Designing a minibinder against a Rhizobium meliloti transcriptional regulator

The target was a helix-turn-helix transcriptional regulator from Rhizobium meliloti, possibly a single domain of the full protein.

Target sequence: MRAFAQQGSTPKRGWLAAVFDRNLALAIEAMHAKAQIAWTVDELAKKAGMSRSAFAARFKVVVGQTPVAYLTEWRIHQAARLIERNADRLSVIARSIGYQSEAAFTKAFTKVMGIVPSEYRKRVSDTYGGSAAGVIAEMREAA

Starting binder sequence: QSYELVFKSREQLEIFIWAAGQKLKRELKKAKKSGDEEKLEEVREMIRELLEFVEEQEKRLSS

Predicted complex (target, then binder):
Amino acid sequence: MRAFAQQGSTPKRGWLAAVFDRNLALAIEAMHAKAQIAWTVDELAKKAGMSRSAFAARFKVVVGQTPVAYLTEWRIHQAARLIERNADRLSVIARSIGYQSEAAFTKAFTKVMGIVPSEYRKRVSDTYGGSAAGVIAEMREAA
Amino acid sequence: QSYELVFKSREQLEIFIWAAGQKLKRELKKAKKSGDEEKLEEVREMIRELLEFVEEQEKRLSS
Repeated sequence: MRAFAQQGSTPKRGWLAAVFDRNLALAIEAMHAKAQIAWTVDELAKKAGMSRSAFAARFKVVVGQTPVAYLTEWRIHQAARLIERNADRLSVIARSIGYQSEAAFTKAFTKVMGIVPSEYRKRVSDTYGGSAAGVIAEMREAA
Repeated sequence: QSYELVFKSREQLEIFIWAAGQKLKRELKKAKKSGDEEKLEEVREMIRELLEFVEEQEKRLSS
């Protein structure tokens, strides 16, 4: 009987598996699916099946930012895509992604995107707005 | 146990690409700011690994 050893590909991809391990993936998927929810670290940790402290530490190390900061960036990128796709009022878009006021939304959007939402709307007709395709294009340029 | 990343849908793959991409963008910025050529090359290799993985997954999902 021959013994088989698996070769090669696993060490090359160790960091990829770490970024989206099963525990963290459950929390990340919850945030992506329902960005409008006021997720707490406790709720996300429960989604991940981890204690609060273990989740917060692991998420920061692996993902590279806090869960709250991650959610904020995701909300704003979702808003950017909504601005690109429709003419809804900015107040409607802000509420759909979990902001209680357009002022709070404008502040967060400007911090993440570097320009105010109304100016973003004027400039975009064919931008990628933080989509997976946009990420891939950026990575190809950086390689 | 399996170390293979398996995605059930294009939507799940896109979530992963976005999360991994945001991490790499921050790492790239830090490496450039530090001027550490070894770190910069390490991040570039991680980027190539992500791109190869995405190509493989897109083939799987488009079958």

The site was mostly helical. It included a hydrophobic stretch of the target (W15, L16, A17, V19, F20), a loop at G64 and Q65, a group of ring-bearing residues (H32, Y70, W74, H77), and a late helix carrying V135, E138 and M139. The binder had 63 residues, with an N-terminal loop and two helices. Each trial made substitutions in the parent, the best design up to that point. All structures and outcomes here came from computation, and no affinity was measured.

Trial 1. With F16L, L50T and E56F, computed binding went down. In the parent, binder F16 lay against target L16 and F20, binder L50 against target W15 and L16, and binder E56 formed a salt bridge with target R13. The variant could not be placed with confidence. Smaller hydrophobic side chains or the missing charge could have been responsible.

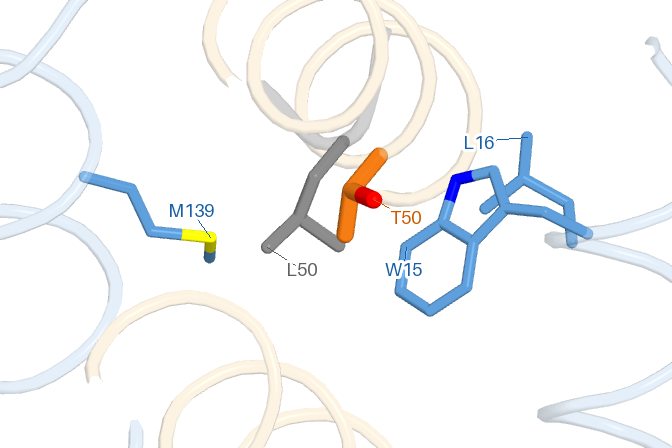
L50T is shown near target W15, L16 and M139, with the old side chain in gray, the new one in orange and target residues in blue. Here and below, any dashes link polar atoms that lie close in one sampled model; only those that persist from model to model count as bonds in the text.

Trial 2. L24V and M46I together gave a predicted loss. Both original side chains touched target W15, and binder L24 also reached target M139. The new pose was too uncertain to read. Valine and isoleucine branch close to the backbone and may have lacked the necessary reach.

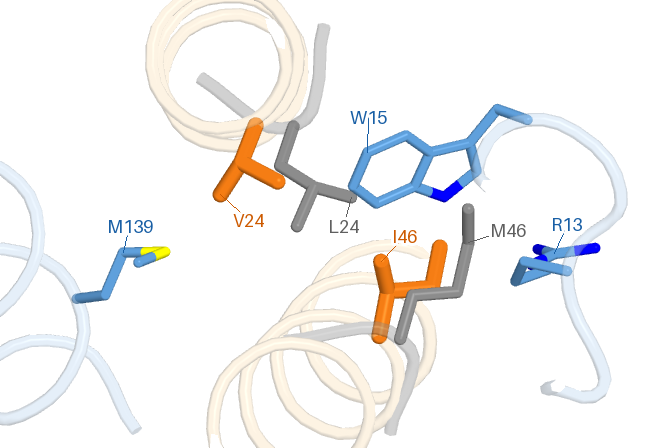
M46I and L24V are shown with target R13, W15 and M139.

Trial 3. The combination Q12G, A19M and R26K was predicted to be harmless. Binder position 12 lost its hydrogen bond to target E29, while M19 added target V63 to an existing contact with Y70. Binder K26 traded hydrogen bonds to the target's V63–Q65 loop for a salt bridge with target E73. Gains and losses may have cancelled, and the parent was kept.

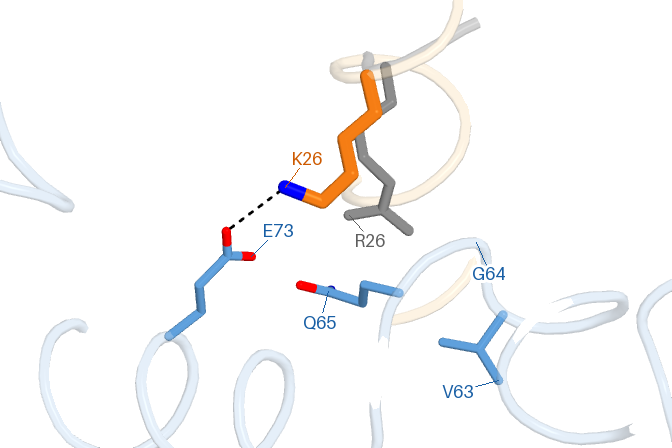
R26K is shown with target V63, G64, Q65 and E73.

Trial 4. Computed binding went up with W18F and G21K. Binder F18 kept the tryptophan's contacts with target H32, Y70, E73, W74 and H77, giving up V135. Where glycine had only grazed the target, binder K21 formed a salt bridge with E138 and leaned on M139. The pose shifted, bringing binder Q22 against target Y70 and binder K23 against target W15. Either the smaller ring or the new charge could have helped, and both were carried forward.

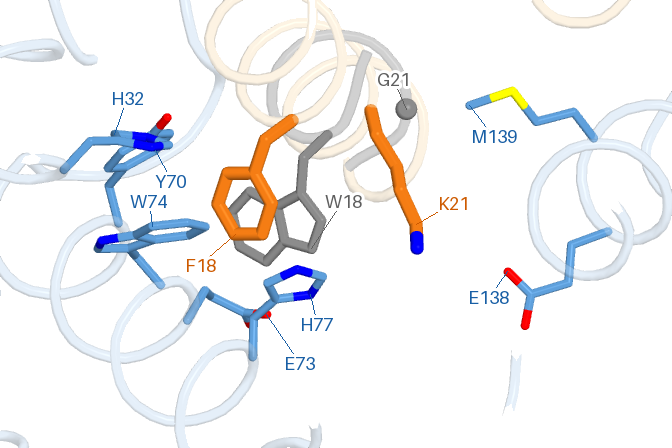
W18F and G21K are shown with target H32, Y70, E73, W74, H77, E138 and M139.

Trial 5. L5I left computed binding about level. In the binder's loop, leucine and isoleucine both rested on target A17 and F20, so this patch seemed to accept either shape. The parent stayed.

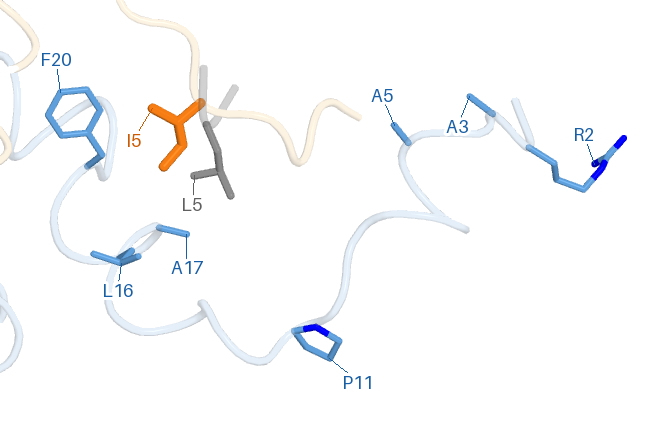
L5I is shown near target L16, A17 and F20.

Trial 6. L51M made little predicted difference and was not adopted. Binder L51, in the second helix, only brushed target R140, and methionine found no lasting contact. There was apparently little to lose.

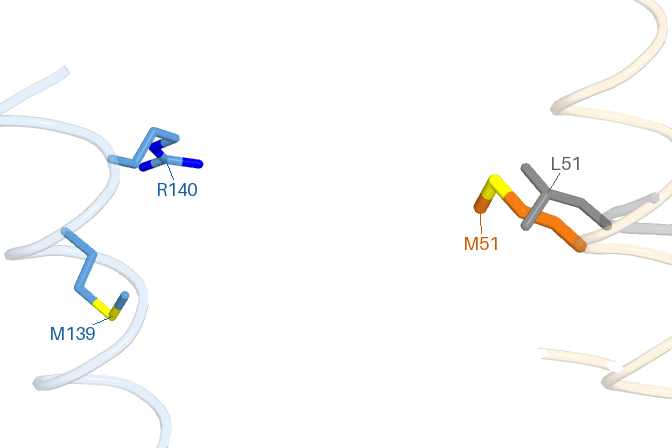
L51M is shown with target M139 and R140.

Trial 7. R26S brought a predicted gain. Binder R26 had touched target G64 and paired with target E73. Serine gave up that salt bridge but stayed against G64 and hydrogen-bonded to its backbone, while binder Q22 gained a contact with target Q65. A short polar side chain probably fitted this loop better than a long charged one. This design became the parent.

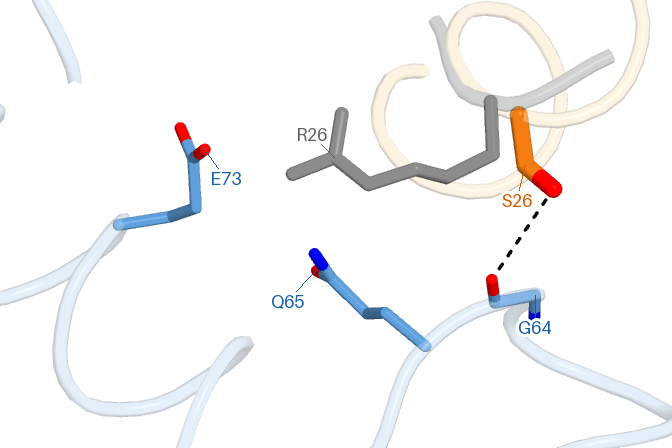
R26S is shown with target G64, Q65 and E73.

Trial 8. The pair L24M and E52L was predicted to be harmful. Binder M24 retained target W15 but lost M139, and position 52 had no stable contact in either design. The pose moved, breaking the salt bridge from binder K21 to target E138 and separating binder L51 from target I136. The contacts pointed toward position 24, although E52L could not be excluded.

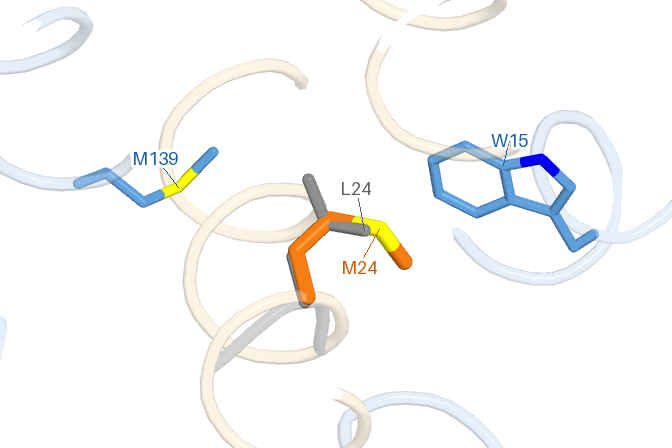
L24M is shown with target W15 and M139.

Trial 9. Computed binding held steady with S26T, F53M and R60L. Binder T26 reproduced serine's hydrogen bond to the target G64 backbone, as another small hydroxyl-bearing residue might. Binder M53 took over the ring's contact with target L16, and position 60 stayed clear of the target. None was carried forward.

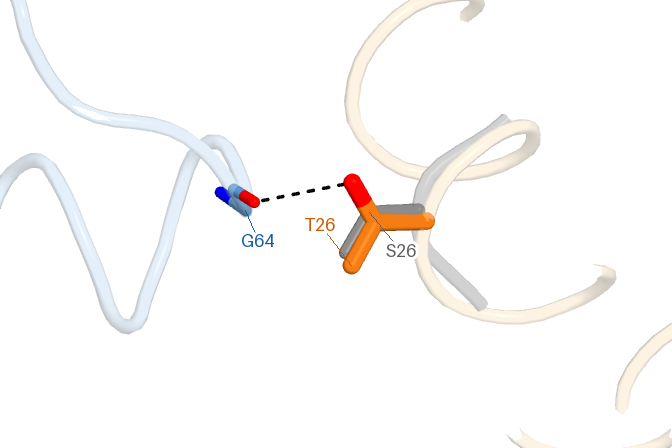
S26T is shown beside target G64.

Trial 10. A predicted loss followed F18N, E49K and E52D. The binder adopted a different pose, in which N18 bonded to the backbone of target G130 and no longer met the target's H32, Y70, E73, W74 or H77. Binder K49 lost the glutamate's hydrogen bond to target W15 and its contact with target K12. Position 52 remained unengaged. Removing the ring was a plausible cause, but so was reversing the charge.

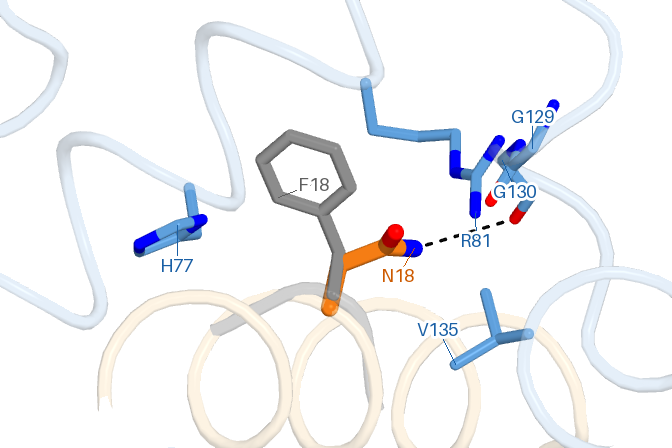
F18N is shown with target H77, R81, G129, G130 and V135, the old binder laid onto the new pose.

Trial 11. With A20K and R44L, computed binding went down sharply. Binder A20 had sat against target W15, whereas lysine met target V19 in a shifted pose. Binder F16 lost target F20, and binder K23 lost target W15. Position 44 only skimmed target A143 in both designs, so the likelier cause was a long, charged residue crowding a hydrophobic spot that suited alanine.

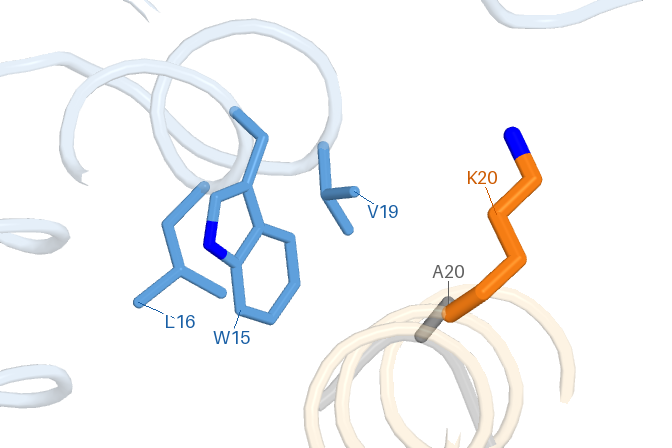
A20K is shown with target W15, L16 and V19.

Trial 12. R10Q and K21G were predicted to be harmless, and the parent was retained. Binder position 10 had no regular partner either way. Restoring glycine at 21 removed the salt bridge with target E138 at no evident cost. This suggested that W18F had mattered more in trial 4, though that substitution was never tested alone.

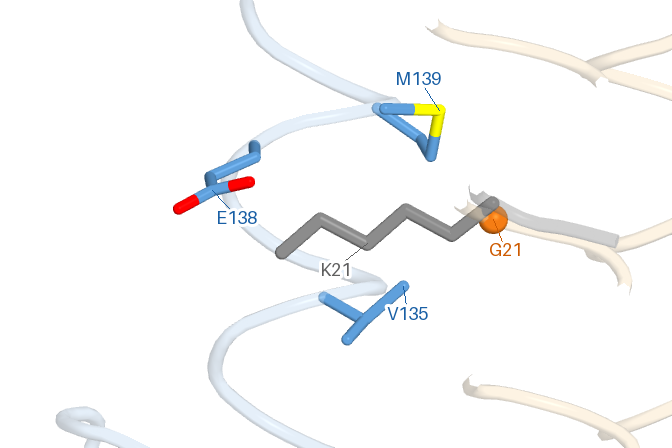
K21G is shown with target V135, E138 and M139.

Trial 13. S26G lowered computed binding. Without a side chain, binder position 26 lost both its packing and its hydrogen bond at target G64. Smallness alone therefore seemed not to explain serine's advantage. The hydroxyl probably mattered, and glycine may also have loosened the helix.

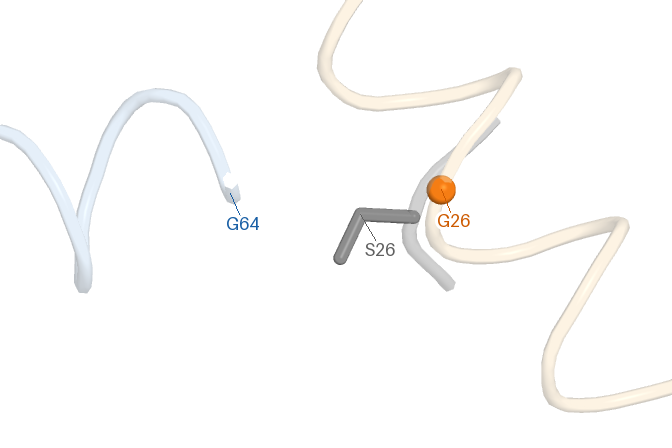
S26G is shown beside target G64.

Trial 14. E45Q was predicted to be neutral and was not kept. Neither side chain at this position in the binder's second helix engaged the target consistently, which probably made the charge dispensable.

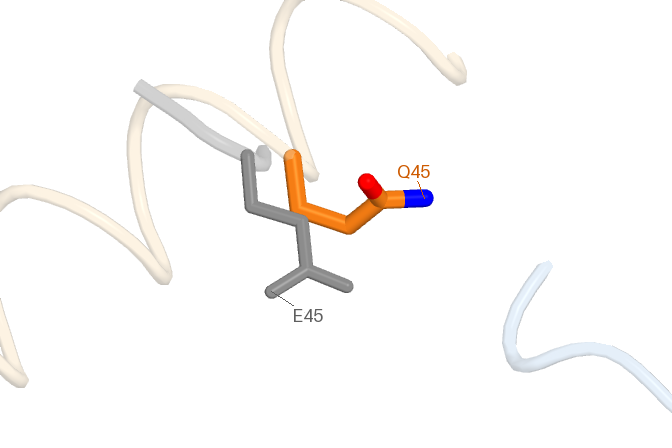
E45Q is shown, with no target residue close enough to be drawn.

Trial 15. L5I, V6N and F7V produced a predicted gain. In this parent, none of the three loop positions held a stable contact. Afterward, binder I5 lay on target A17 and F20 and binder V7 on target F20, while N6 remained free. Binder Q12 also regained its hydrogen bond to target E29, and binder L28 reached target A143. The loop appeared to settle onto the hydrophobic patch. L5I alone had been neutral in an earlier parent, and no single substitution could be credited. All three were carried forward.

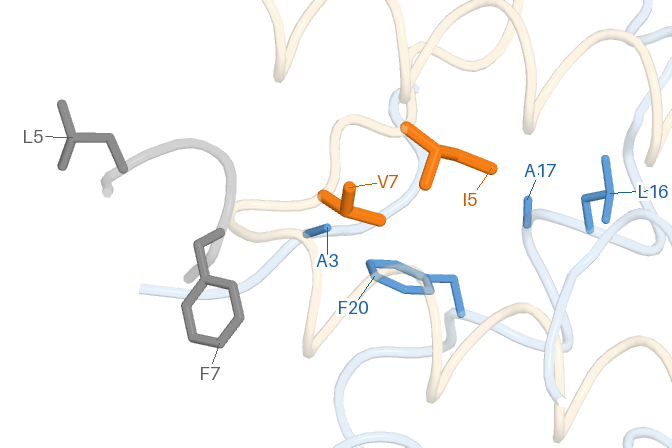
L5I and F7V are shown with target A3, L16, A17 and F20, the old binder laid onto the new pose.

Trial 16. E49H, L50E and E52D led to a large predicted loss. Binder H49 lost the hydrogen bond to target W15, and binder D52 lacked the salt bridge that E52 made with target R13 in this parent. Binder E50 bonded to the target W15 backbone, but placed a charge against hydrophobic W15 and L16, which was probably costly. The pose shifted, and binder V7 and Q12 lost their partners. The effects of the three substitutions could not be separated.

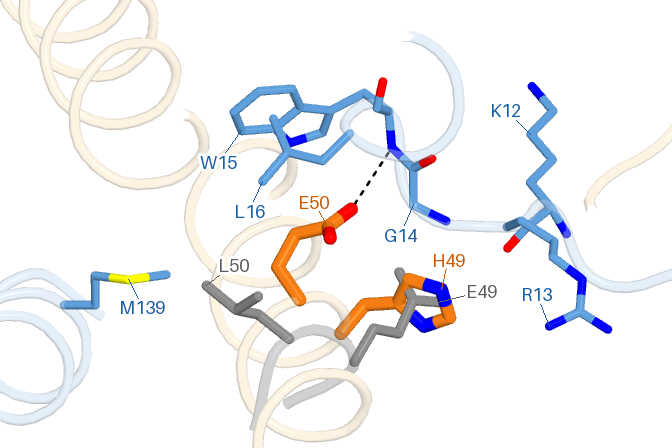
L50E and E49H are shown with target K12, R13, G14, W15, L16 and M139.

Trial 17. Q1N caused no clear change in computed binding. The binder's first residue went from a glancing contact with target R13 to no steady contact, as might be expected at a flexible chain end. The parent stood.

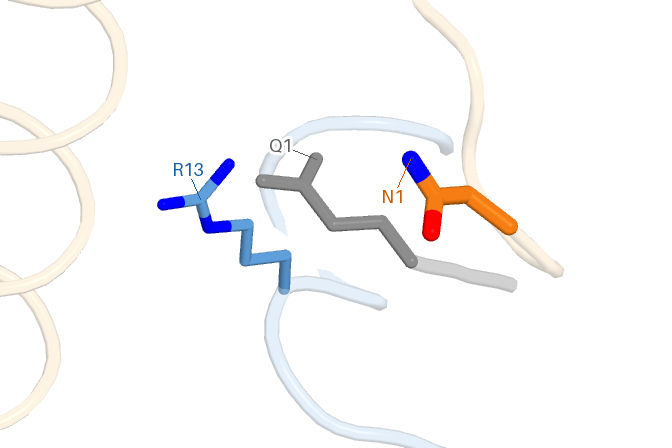
Q1N is shown near target R13.

The best design overall came from trial 15 and carried L5I, V6N, F7V, W18F, G21K and R26S. It showed a large predicted gain over the start, with a confidently modelled interface.

Final binder sequence: QSYEINVKSREQLEIFIFAAKQKLKSELKKAKKSGDEEKLEEVREMIRELLEFVEEQEKRLSS

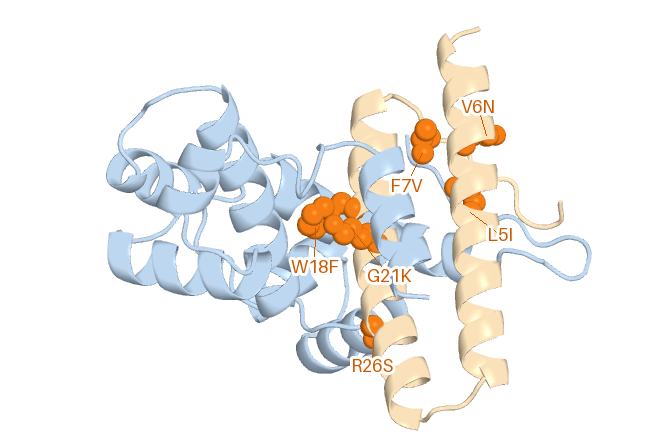
The final complex is shown with the target in pale blue, the binder in pale orange and side chains that differ from the start as orange spheres.

For this target, the predictions favored a hydrophobic cover over target W15, L16 and F20. Binder F16, a small A20, L24, M46 and L50 supplied it, joined by I5 and V7 in the loop. They also favored an aromatic ring at binder position 18, with phenylalanine in the best design, among target H32, Y70, W74 and H77. The clearest single preference was at binder position 26, where a small hydroxyl-bearing side chain could bond to the target G64 backbone. Binder glutamates at 49, 52 and 56 offered polar contacts to target W15 and R13, while the salt bridge from binder K21 appeared optional.

The predictions argued against glycine at binder position 26. With less certainty, because the substitutions came in groups, they also disfavored charges at binder positions 20 and 50, loss of the ring at 18, and replacement of L24 or E49.